Mutating a minibinder against a Veronia Nudix hydrolase domain

The target was a Nudix hydrolase domain-containing protein from Veronia.

Target sequence: MIDQTKLKERKLKVCPVVSREMNGETEVLAFCHPLAGKQLVKGTIEIAESPSDAAIRELYEESGVTVIGAPRFLCHWHAVHQNQEWYFYHCQTEKLVGSWQHFTNDDGGHHFAFFWHRLKQLPDSDWHPVFRDALAEIAKHF

Starting binder: QDRKDEFERKFKKILKEFIKEVKKELPDDGEAQKFVKFLEAALAKGPEFAASAIKAFLAKYKELNEIFKKLKKKFKDLMADR

A model of the two together, with the target as the first chain:
């Protein structure tokens, strides 16, 4: 059951997780904002939008990556940051290159530099605490 | 559209705070004041690439690291709020 109060307060977030296997290790798609540092793709679930549809939309908007089929629900997570509720979805994609840049008009126009984060690698302080905690949560499912 | 305008407004507010801090901390530094004028002009035209310009400036002026840490934290929080 989606919390309607938190939906209206824009506290319900989706995190589309794209993963790959590289040298026996699981990696997840991440990006670097020029000032804010390393992050996961994440965004607000909009009114009248399913969490699954929000995952597809946010991944495409922020990375240009298209989801194949339906996202697979991983978990619901209560984030300490601003009392947000996150819905993690695993998203199947075509094979992606090791890095690229994606230009988005959101937030005044930025280039997001995409890379692959190895799940066993502890995230450094370039990651906001909410994303460090999110990475730990994602790792539970791989 | 209203969500994008609100984010851009908050982004511009953070930039204005940074400009104020540089003017306060480096009032007699000609290079820093030239950069402030550049940022003010960029802000008037739009915030495009302003983040990369700030990063390059701060790499040059390491004595501003504490001001930059506060600014960077505000940007990180802004992105996390999103």
């Amino acid at each position: 059951m989606i919390d309607q109060t938190k939906l209206k307060e824009r506290k319900l977030k989706v995190c589309p997780v794209v993963s790959r296997e590289m040298n026996g290790e699981t990696e997840v798609l991440a990006f670097c904002h020029p000032l804010a540092g390393k992050q996961l793709v994440k965004g607000t679930i909009e009114i009248a939008e399913s969490p699954s549809d929000a995952a597809i939309r946010e991944l495409y908007e922020e990375s240009g990556v298209t989801v194949i089929g339906a996202p697979r629900f991983l978990c619901h997570w209560h984030a300490v940051h601003q009392n947000q509720e996150w819905y993690f979805y695993h998203c199947q994609t075509e094979k992606l290159v090791g890095s690229w840049q994606h230009f988005t008009n959101d937030d005044g126009g930025h280039h997001f530099a995409f890379f692959w984060h190895r799940l066993k690698q502890l995230p450094d302080s370039d990651w906001h605490p909410v994303f460090r905690d999110a990475l730990a949560e994602i790792a539970k499912h791989f | 559209q209203d969500r994008k305008d609100e984010f851009e407004r908050k982004f511009k507010k953070i930039l204005k705070e940074f400009i104020k801090e540089v003017k306060k901390e480096l009032p007699d530094d000609g290079e820093a004041q030239k950069f402030v004028k550049f940022l003010e002009a960029a802000l008037a035209k739009g915030p495009e690439f302003a983040a990369s310009a700030i990063k390059a400036f701060l790499a040059k002026y390491k004595e501003l690291n504490e001001i930059f840490k506060k600014l960077k934290k505000k940007f990180k929080d802004l992105m996390a709020d999103r």

All structures and binding changes here were computed from predicted interfaces, and none was measured.

The first mutant put tyrosine in place of the binder's Met79, a fourth-helix residue that rested against the target's His33, Ala36 and Gln39. The model suggested that recognition was essentially unaffected, so methionine stayed. The tyrosine gave up Gln39 but reached target Leu35 and Asp107 and hydrogen-bonded to His110, so gains and losses may have cancelled.

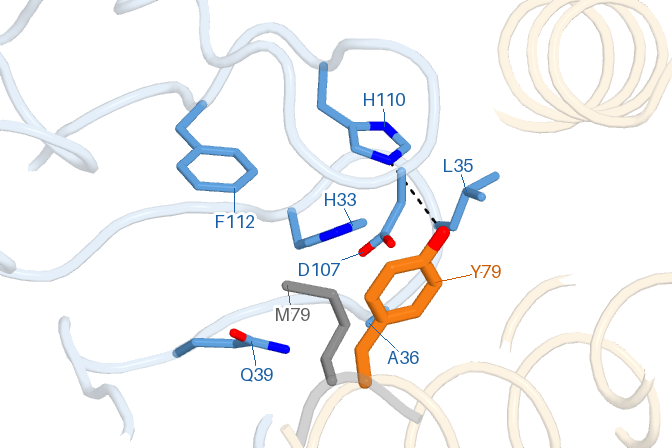
Tyrosine (orange) in place of Met79 (gray), with target residues including His33, Gln39 and His110 in blue. Here and below, any dashes link polar atoms that lie close in one sampled model; only those that persist from model to model count as bonds in the text.

Next came arginine in place of Ala80, which sat against target His81 and His128 and made a backbone hydrogen bond to Lys42. This weakened predicted binding. The model could not place the mutant reliably, but a long, charged side chain probably fitted poorly where a methyl group had been.

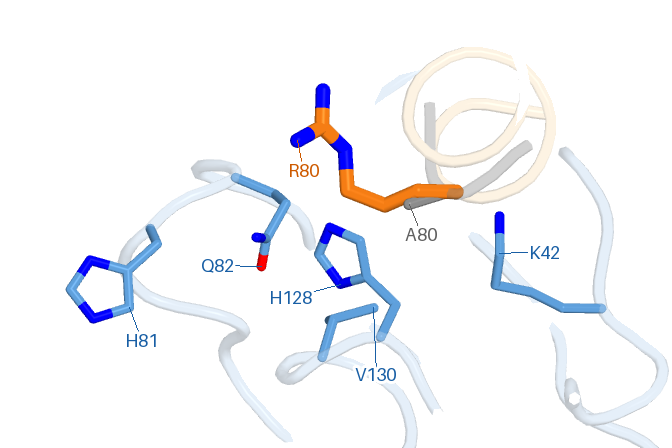
Arginine in place of Ala80, with target Lys42, His81 and His128.

A double mutant had tyrosine in place of Asp77, which hydrogen-bonded to target His128, and threonine in place of Ala80, which touched the same histidine. The result was a far looser predicted binder than the starting design. No dependable complex emerged, and the loss could not be assigned to either mutation alone.

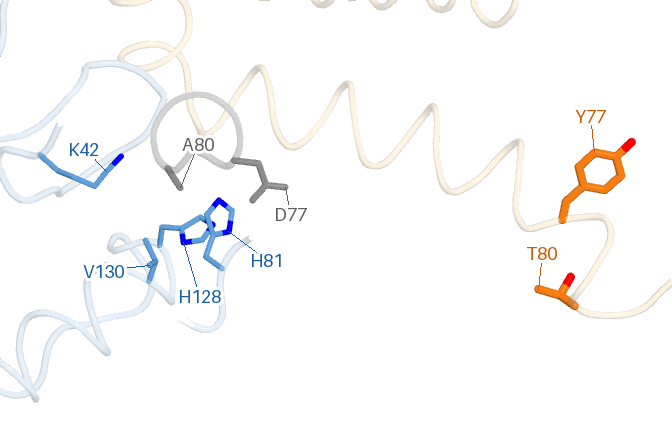
Tyrosine in place of Asp77 and threonine in place of Ala80, laid onto the earlier pose beside target His81 and His128.

Histidine then went in place of the binder's Asp81, which hydrogen-bonded to the target's His81 and Gln82 and, through its backbone, to Lys13. Had this gone ahead, the starting design would have been the better binder, by the model's estimate. The new contacts were uncertain, though a compact carboxylate plausibly suited those polar partners better than a ring.

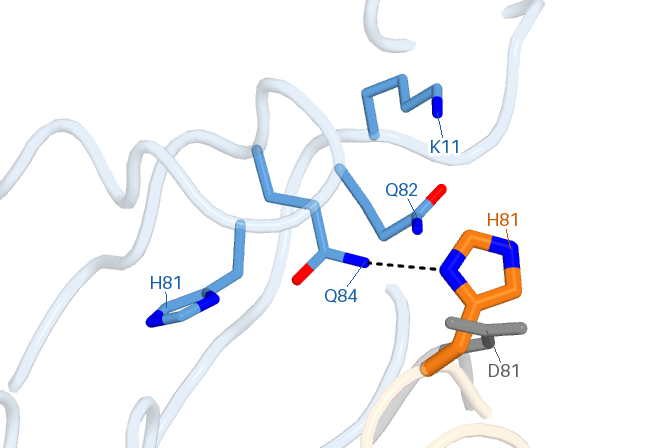
Histidine in place of Asp81, with target His81, Gln82 and Gln84.

At the binder's C-terminus, glutamine was tried in place of Arg82, which formed salt bridges with target Glu62 and Asp106 and backbone hydrogen bonds with Lys13 and Thr44. The model indicated about the same recognition, and arginine was retained. Both salt bridges disappeared while the backbone bonded to target Lys13 and Lys42, suggesting that the charge here added little.

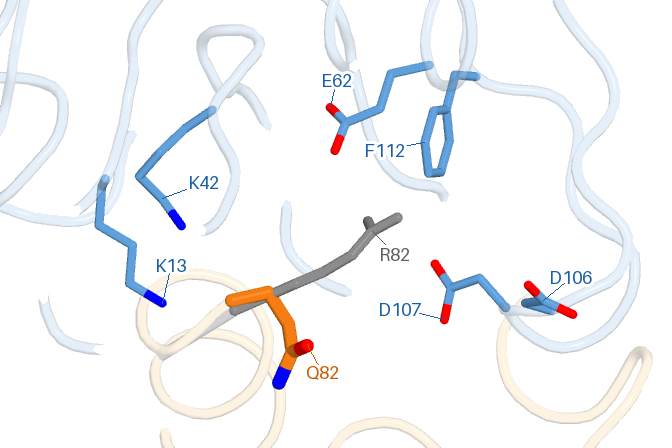
Glutamine in place of Arg82, with target Lys13, Lys42, Glu62 and Asp106.

Back on the fourth helix, histidine went in place of Lys76. The lysine lay against target Ala36, hydrogen-bonded to the backbones of Ala36 and Asp126, and formed a salt bridge with Asp126. The mutation greatly weakened predicted binding. No trustworthy pose was found, but the shorter, stiffer side chain may have been unable to follow the lysine's path.

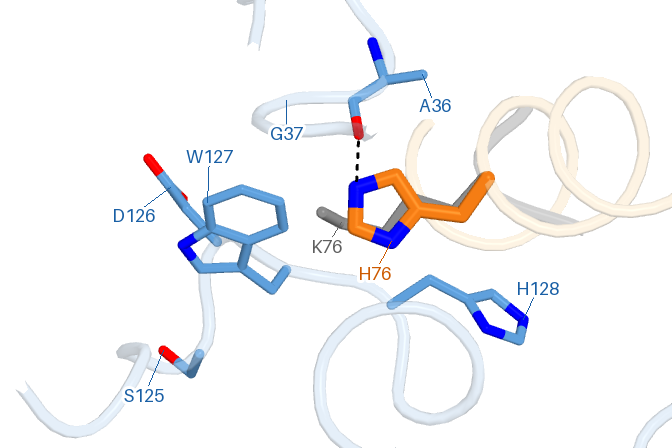
Histidine in place of Lys76, with target Ala36, Asp126 and His128.

On the first helix, the mutation under test was tyrosine in place of Phe7, which leaned on target Asp107. The result was a tighter predicted binder, and it became the best design so far. Tyr7 only grazed Asp107, but binder Glu8 now met target Gly108, and binder Phe11 reached target His33 and Leu35. The benefit may have come from the helix settling differently.

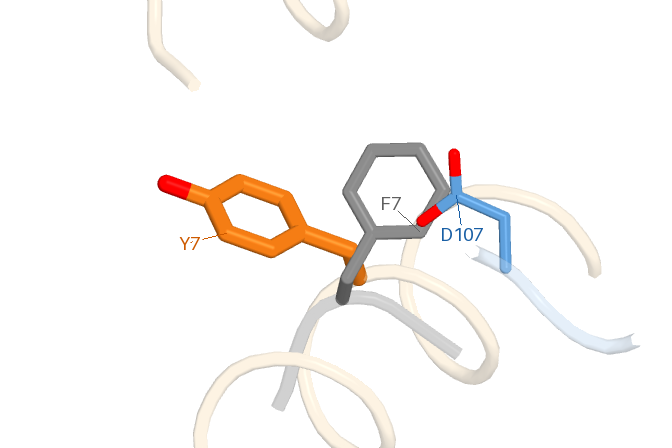
Tyrosine in place of Phe7, with target Asp107.

With Tyr7 carried forward, histidine went in place of Lys72, a fourth-helix residue salt-bridged to target Asp126. If adopted, it would have left predicted binding far behind that of the best design so far. The complex could not be modelled with confidence. Histidine is shorter and mostly neutral, so it probably could not maintain the charge pair.

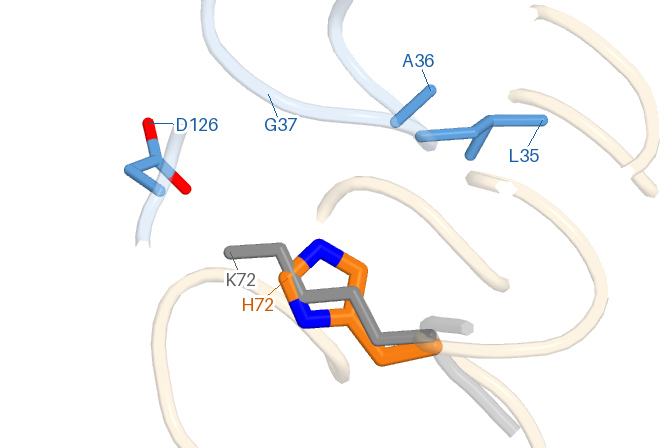
Histidine in place of Lys72, with target Leu35, Ala36 and Asp126.

Another mutant combined tryptophan in place of Lys55, which brushed target Pro34 from the third helix, with isoleucine in place of Ala80, beside target His81 and His128. The model suggested that recognition was severely hindered, and it gave no reliable arrangement. Crowding at position 80 would fit the earlier substitutions there, although the tryptophan could also have been responsible.

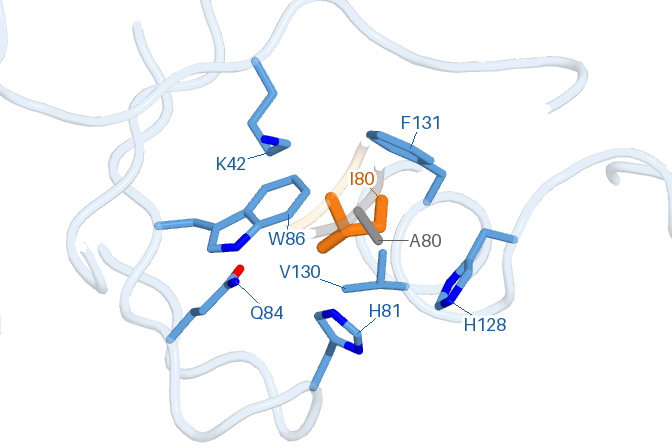
Isoleucine in place of Ala80, with target His81, His128 and Val130.

Glutamate in place of Arg3, which lay against the target's similarly charged Arg10, was paired with asparagine in place of Pro47, which touched target Gly108 from the third helix. Together they weakened predicted binding. Glu3 formed salt bridges with target Arg10 and Lys13 and a hydrogen bond with Thr44, but approached the negative Glu46. Asn47 bonded to the backbone of target Asp107, while binder Glu8 and Phe11 lost target Gly108 and His33, respectively. Those losses, the repulsion or the missing proline may have outweighed the new bonds.

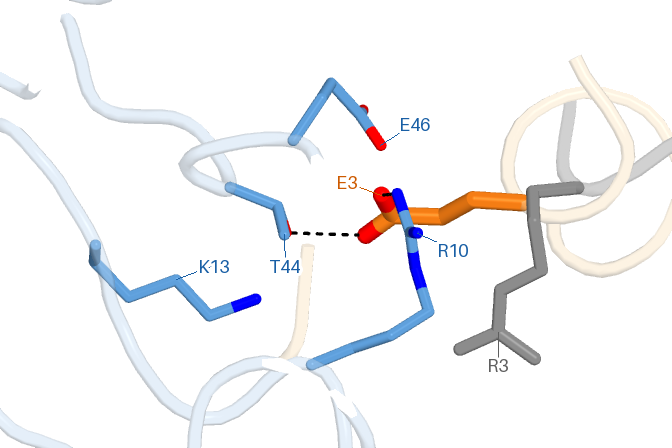
Glutamate in place of Arg3, with target Arg10, Lys13, Thr44 and Glu46.

The next pair evaluated was alanine in place of Arg3, beside target Arg10, and aspartate in place of Met79, which covered target His33, Ala36 and Gln39. This gave a much looser predicted binder than the best design so far, with no dependable pose. Burying a charge where methionine had packed was a plausible cause, but the aspartate was never tested alone.

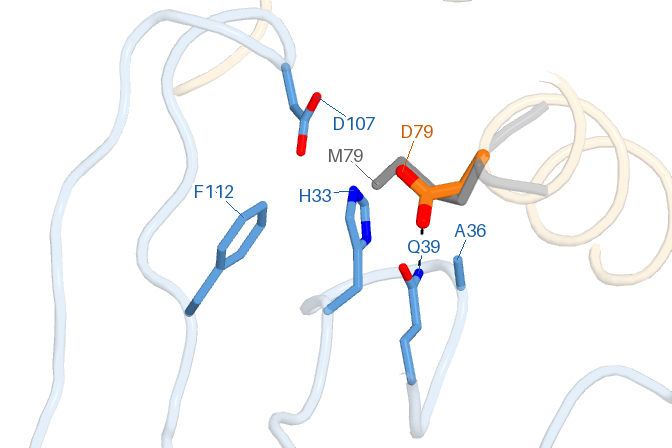
Aspartate in place of Met79, with target His33, Ala36 and Gln39.

Two neighbours then changed together, with leucine in place of Phe75, which lay over target Leu35 and Ala36, and isoleucine in place of Lys76, which contacted target Ala36, Asp126 and His128. Had these gone ahead, the best design so far would have been much the better binder, according to the prediction. The binding geometry was unresolved, and either the lost ring or the branching at position 76 could have spoiled the fit.

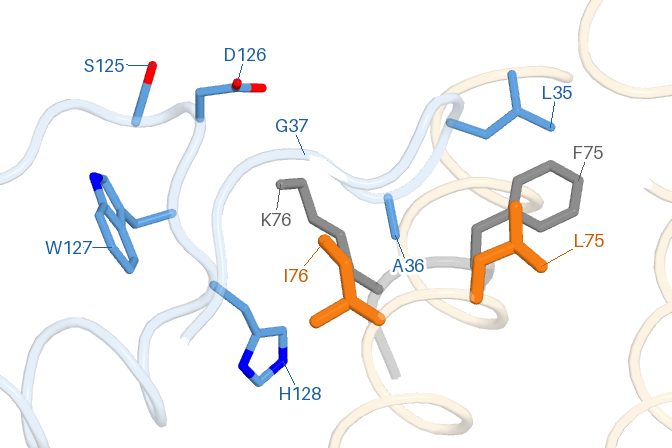
Leucine in place of Phe75 and isoleucine in place of Lys76, with target Leu35, Ala36 and Asp126.

Tyrosine in place of Phe75 added just a hydroxyl to the ring covering target Leu35 and Ala36. The model suggested that this strongly hindered recognition. It could not position the binder with confidence, but a polar group may have been costly to accommodate against that nonpolar patch.

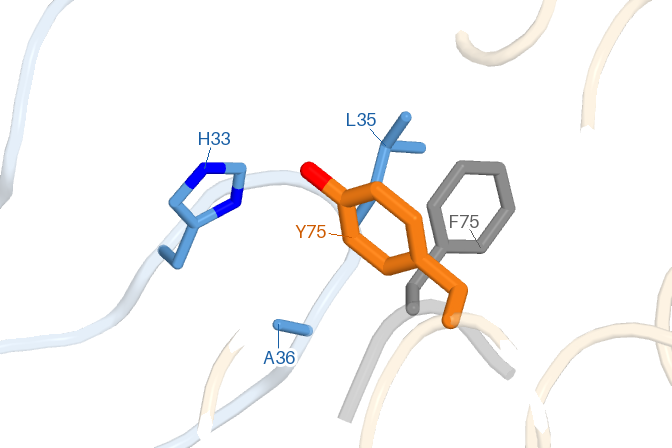
Tyrosine in place of Phe75, with target His33, Leu35 and Ala36.

Glutamate in place of Lys4, the first-helix salt-bridge partner of target Asp106, came with leucine in place of Met79, next to target His33, Ala36 and Gln39. The pair sharply weakened predicted binding and left no reliable contacts to inspect. Repulsion from Asp106, a poor fit of the branched leucine, or both could have explained it.

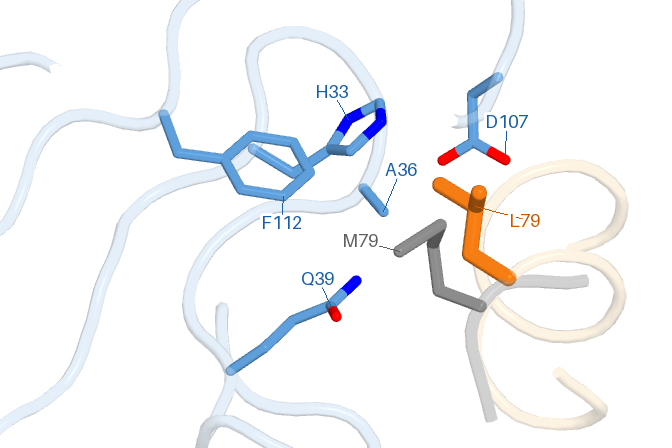
Leucine in place of Met79, with target His33, Ala36 and Gln39.

Then it was the turn of glutamate in place of Asp77, the hydrogen-bond partner of target His128. The mutant was predicted to bind more loosely than the best design so far. That bond survived, but binder Glu48, Phe68 and Arg82 lost their packing against target Phe103, Leu35 and Asp106, respectively. Keeping the bond with a longer side chain may have nudged the binder out of position.

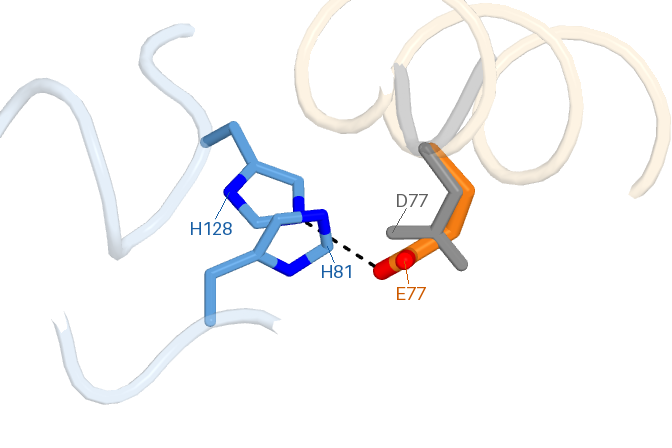
Glutamate in place of Asp77, with target His81 and His128.

Glutamate was also tried in place of Phe75, over target Leu35 and Ala36. If accepted, it would have put computed binding far below that of the best design so far. No convincing complex was obtained, and a carboxylate was presumably a poor substitute for a hydrophobic ring on this surface.

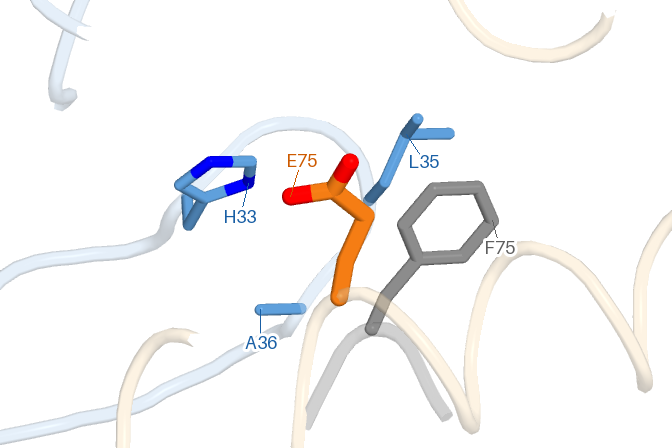
Glutamate in place of Phe75, with target His33, Leu35 and Ala36.

Methionine went in place of Lys76, which lay along target Ala36 and His128, bonded to the backbones of Ala36 and Asp126, and paired with the charge of Asp126. The model suggested enhanced recognition, making this the best design so far. Met76 kept the packing on Ala36 and His128 and lost the polar bonds. A flexible, unbranched chain, which histidine and isoleucine lack, seemed to matter more than charge, and methionine may also have been easier to bury.

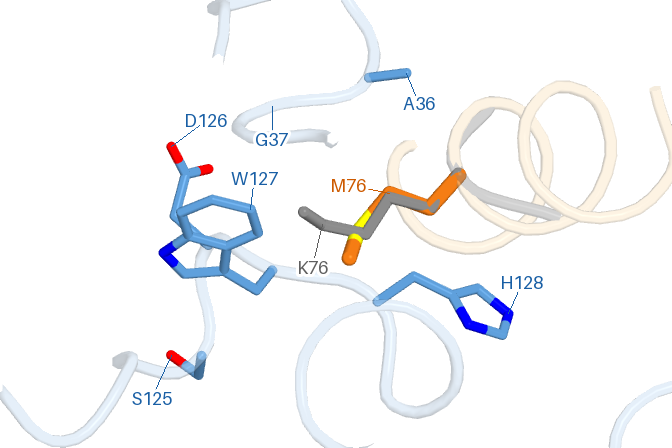
Methionine in place of Lys76, with target Ala36, Asp126 and His128.

On the design carrying Tyr7 and Met76, glutamate went in place of Arg3, beside target Arg10, and serine in place of Ala51, which touched target Pro34 and Leu35 from the third helix. The pair improved predicted binding, and both were kept. Glu3 turned a like-charge contact with Arg10 into a salt bridge, while Ser51 stayed on Leu35 and hydrogen-bonded to target His110. Binder Glu48 lost its contact with target Gly109, and binder Arg82 its salt bridge with target Asp107. Either new bond could have helped, but neither mutation was isolated, and Glu3 had also appeared in a losing pair.

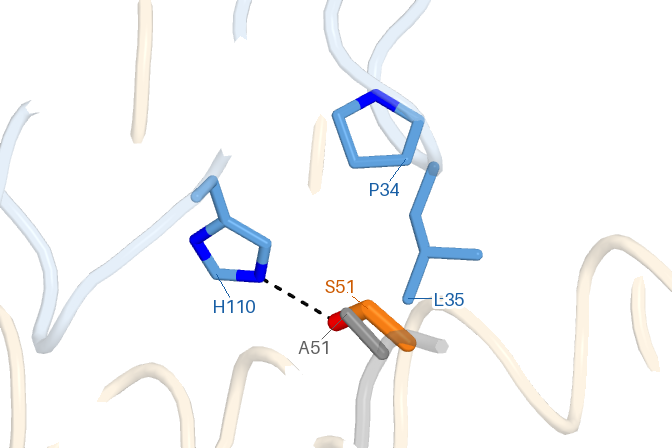
Serine in place of Ala51, with target Pro34, Leu35 and His110.

Valine was evaluated in place of Phe11, whose ring reached from the first helix to target His33, Leu35, Asp107 and His110. The result was a far looser predicted binder than the best design so far. Valine only skimmed Asp107, and binder Glu8, Glu48 and Ile54 lost contacts with target Gly108, His111 and Leu35, respectively, although binder Arg82 gained a backbone bond to target Thr44. The ring had probably filled a space that supported the surrounding interface.

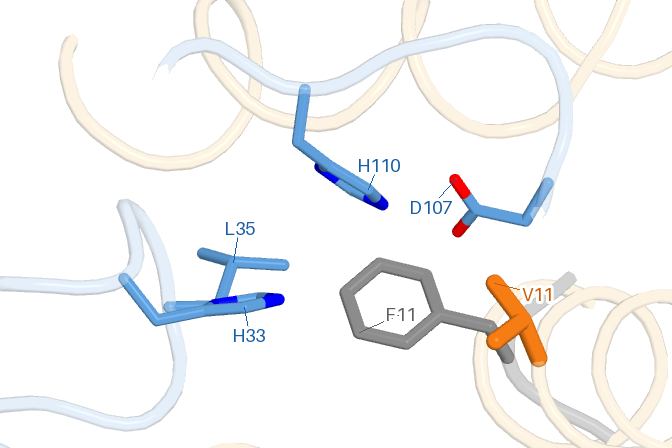
Valine in place of Phe11, with target His33, Leu35, Asp107 and His110.

The best design overall carried glutamate in place of Arg3, tyrosine in place of Phe7, serine in place of Ala51 and methionine in place of Lys76. It was predicted to bind far better than the starting design, and its interface was modelled with confidence.

Final binder: QDEKDEYERKFKKILKEFIKEVKKELPDDGEAQKFVKFLEAALAKGPEFASSAIKAFLAKYKELNEIFKKLKKKFMDLMADR

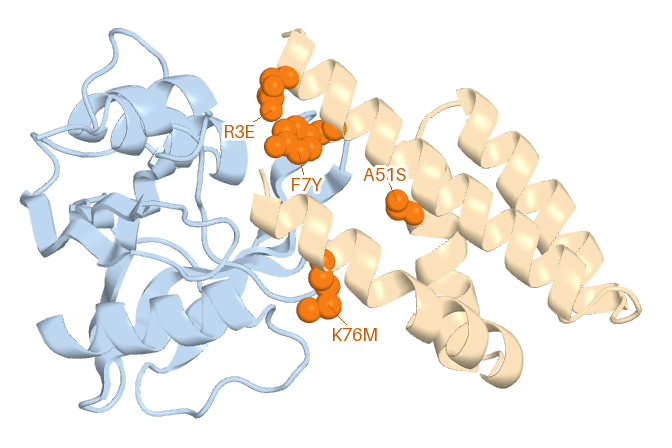
The final complex, with the target in pale blue, the binder in pale orange and the mutated side chains as orange spheres.

Overall, the predictions favored hydrophobic cover for the target's His33, Leu35 and Ala36. On the binder, that meant phenylalanine at positions 11 and 75, an unbranched chain at 76, preferably methionine, and methionine or tyrosine at 79. Around this patch they favored Lys72 opposite target Asp126, a small Ala80 against target His81 and His128, and aspartates at 77 and 81 to hydrogen-bond with those histidines. Binder Tyr7 helped, apparently indirectly, while Glu3 and Ser51 were supported only as a pair. The binder's terminal Arg82 could lose its charge at little predicted cost.

The predictions argued against shrinking binder Phe11, adding polarity at 75, lengthening Asp77, enlarging Ala80, or putting histidine at 72, 76 or 81. Reversing the charge of binder Lys4 and putting aspartate or leucine at 79 also looked risky, though that evidence came only from double mutants.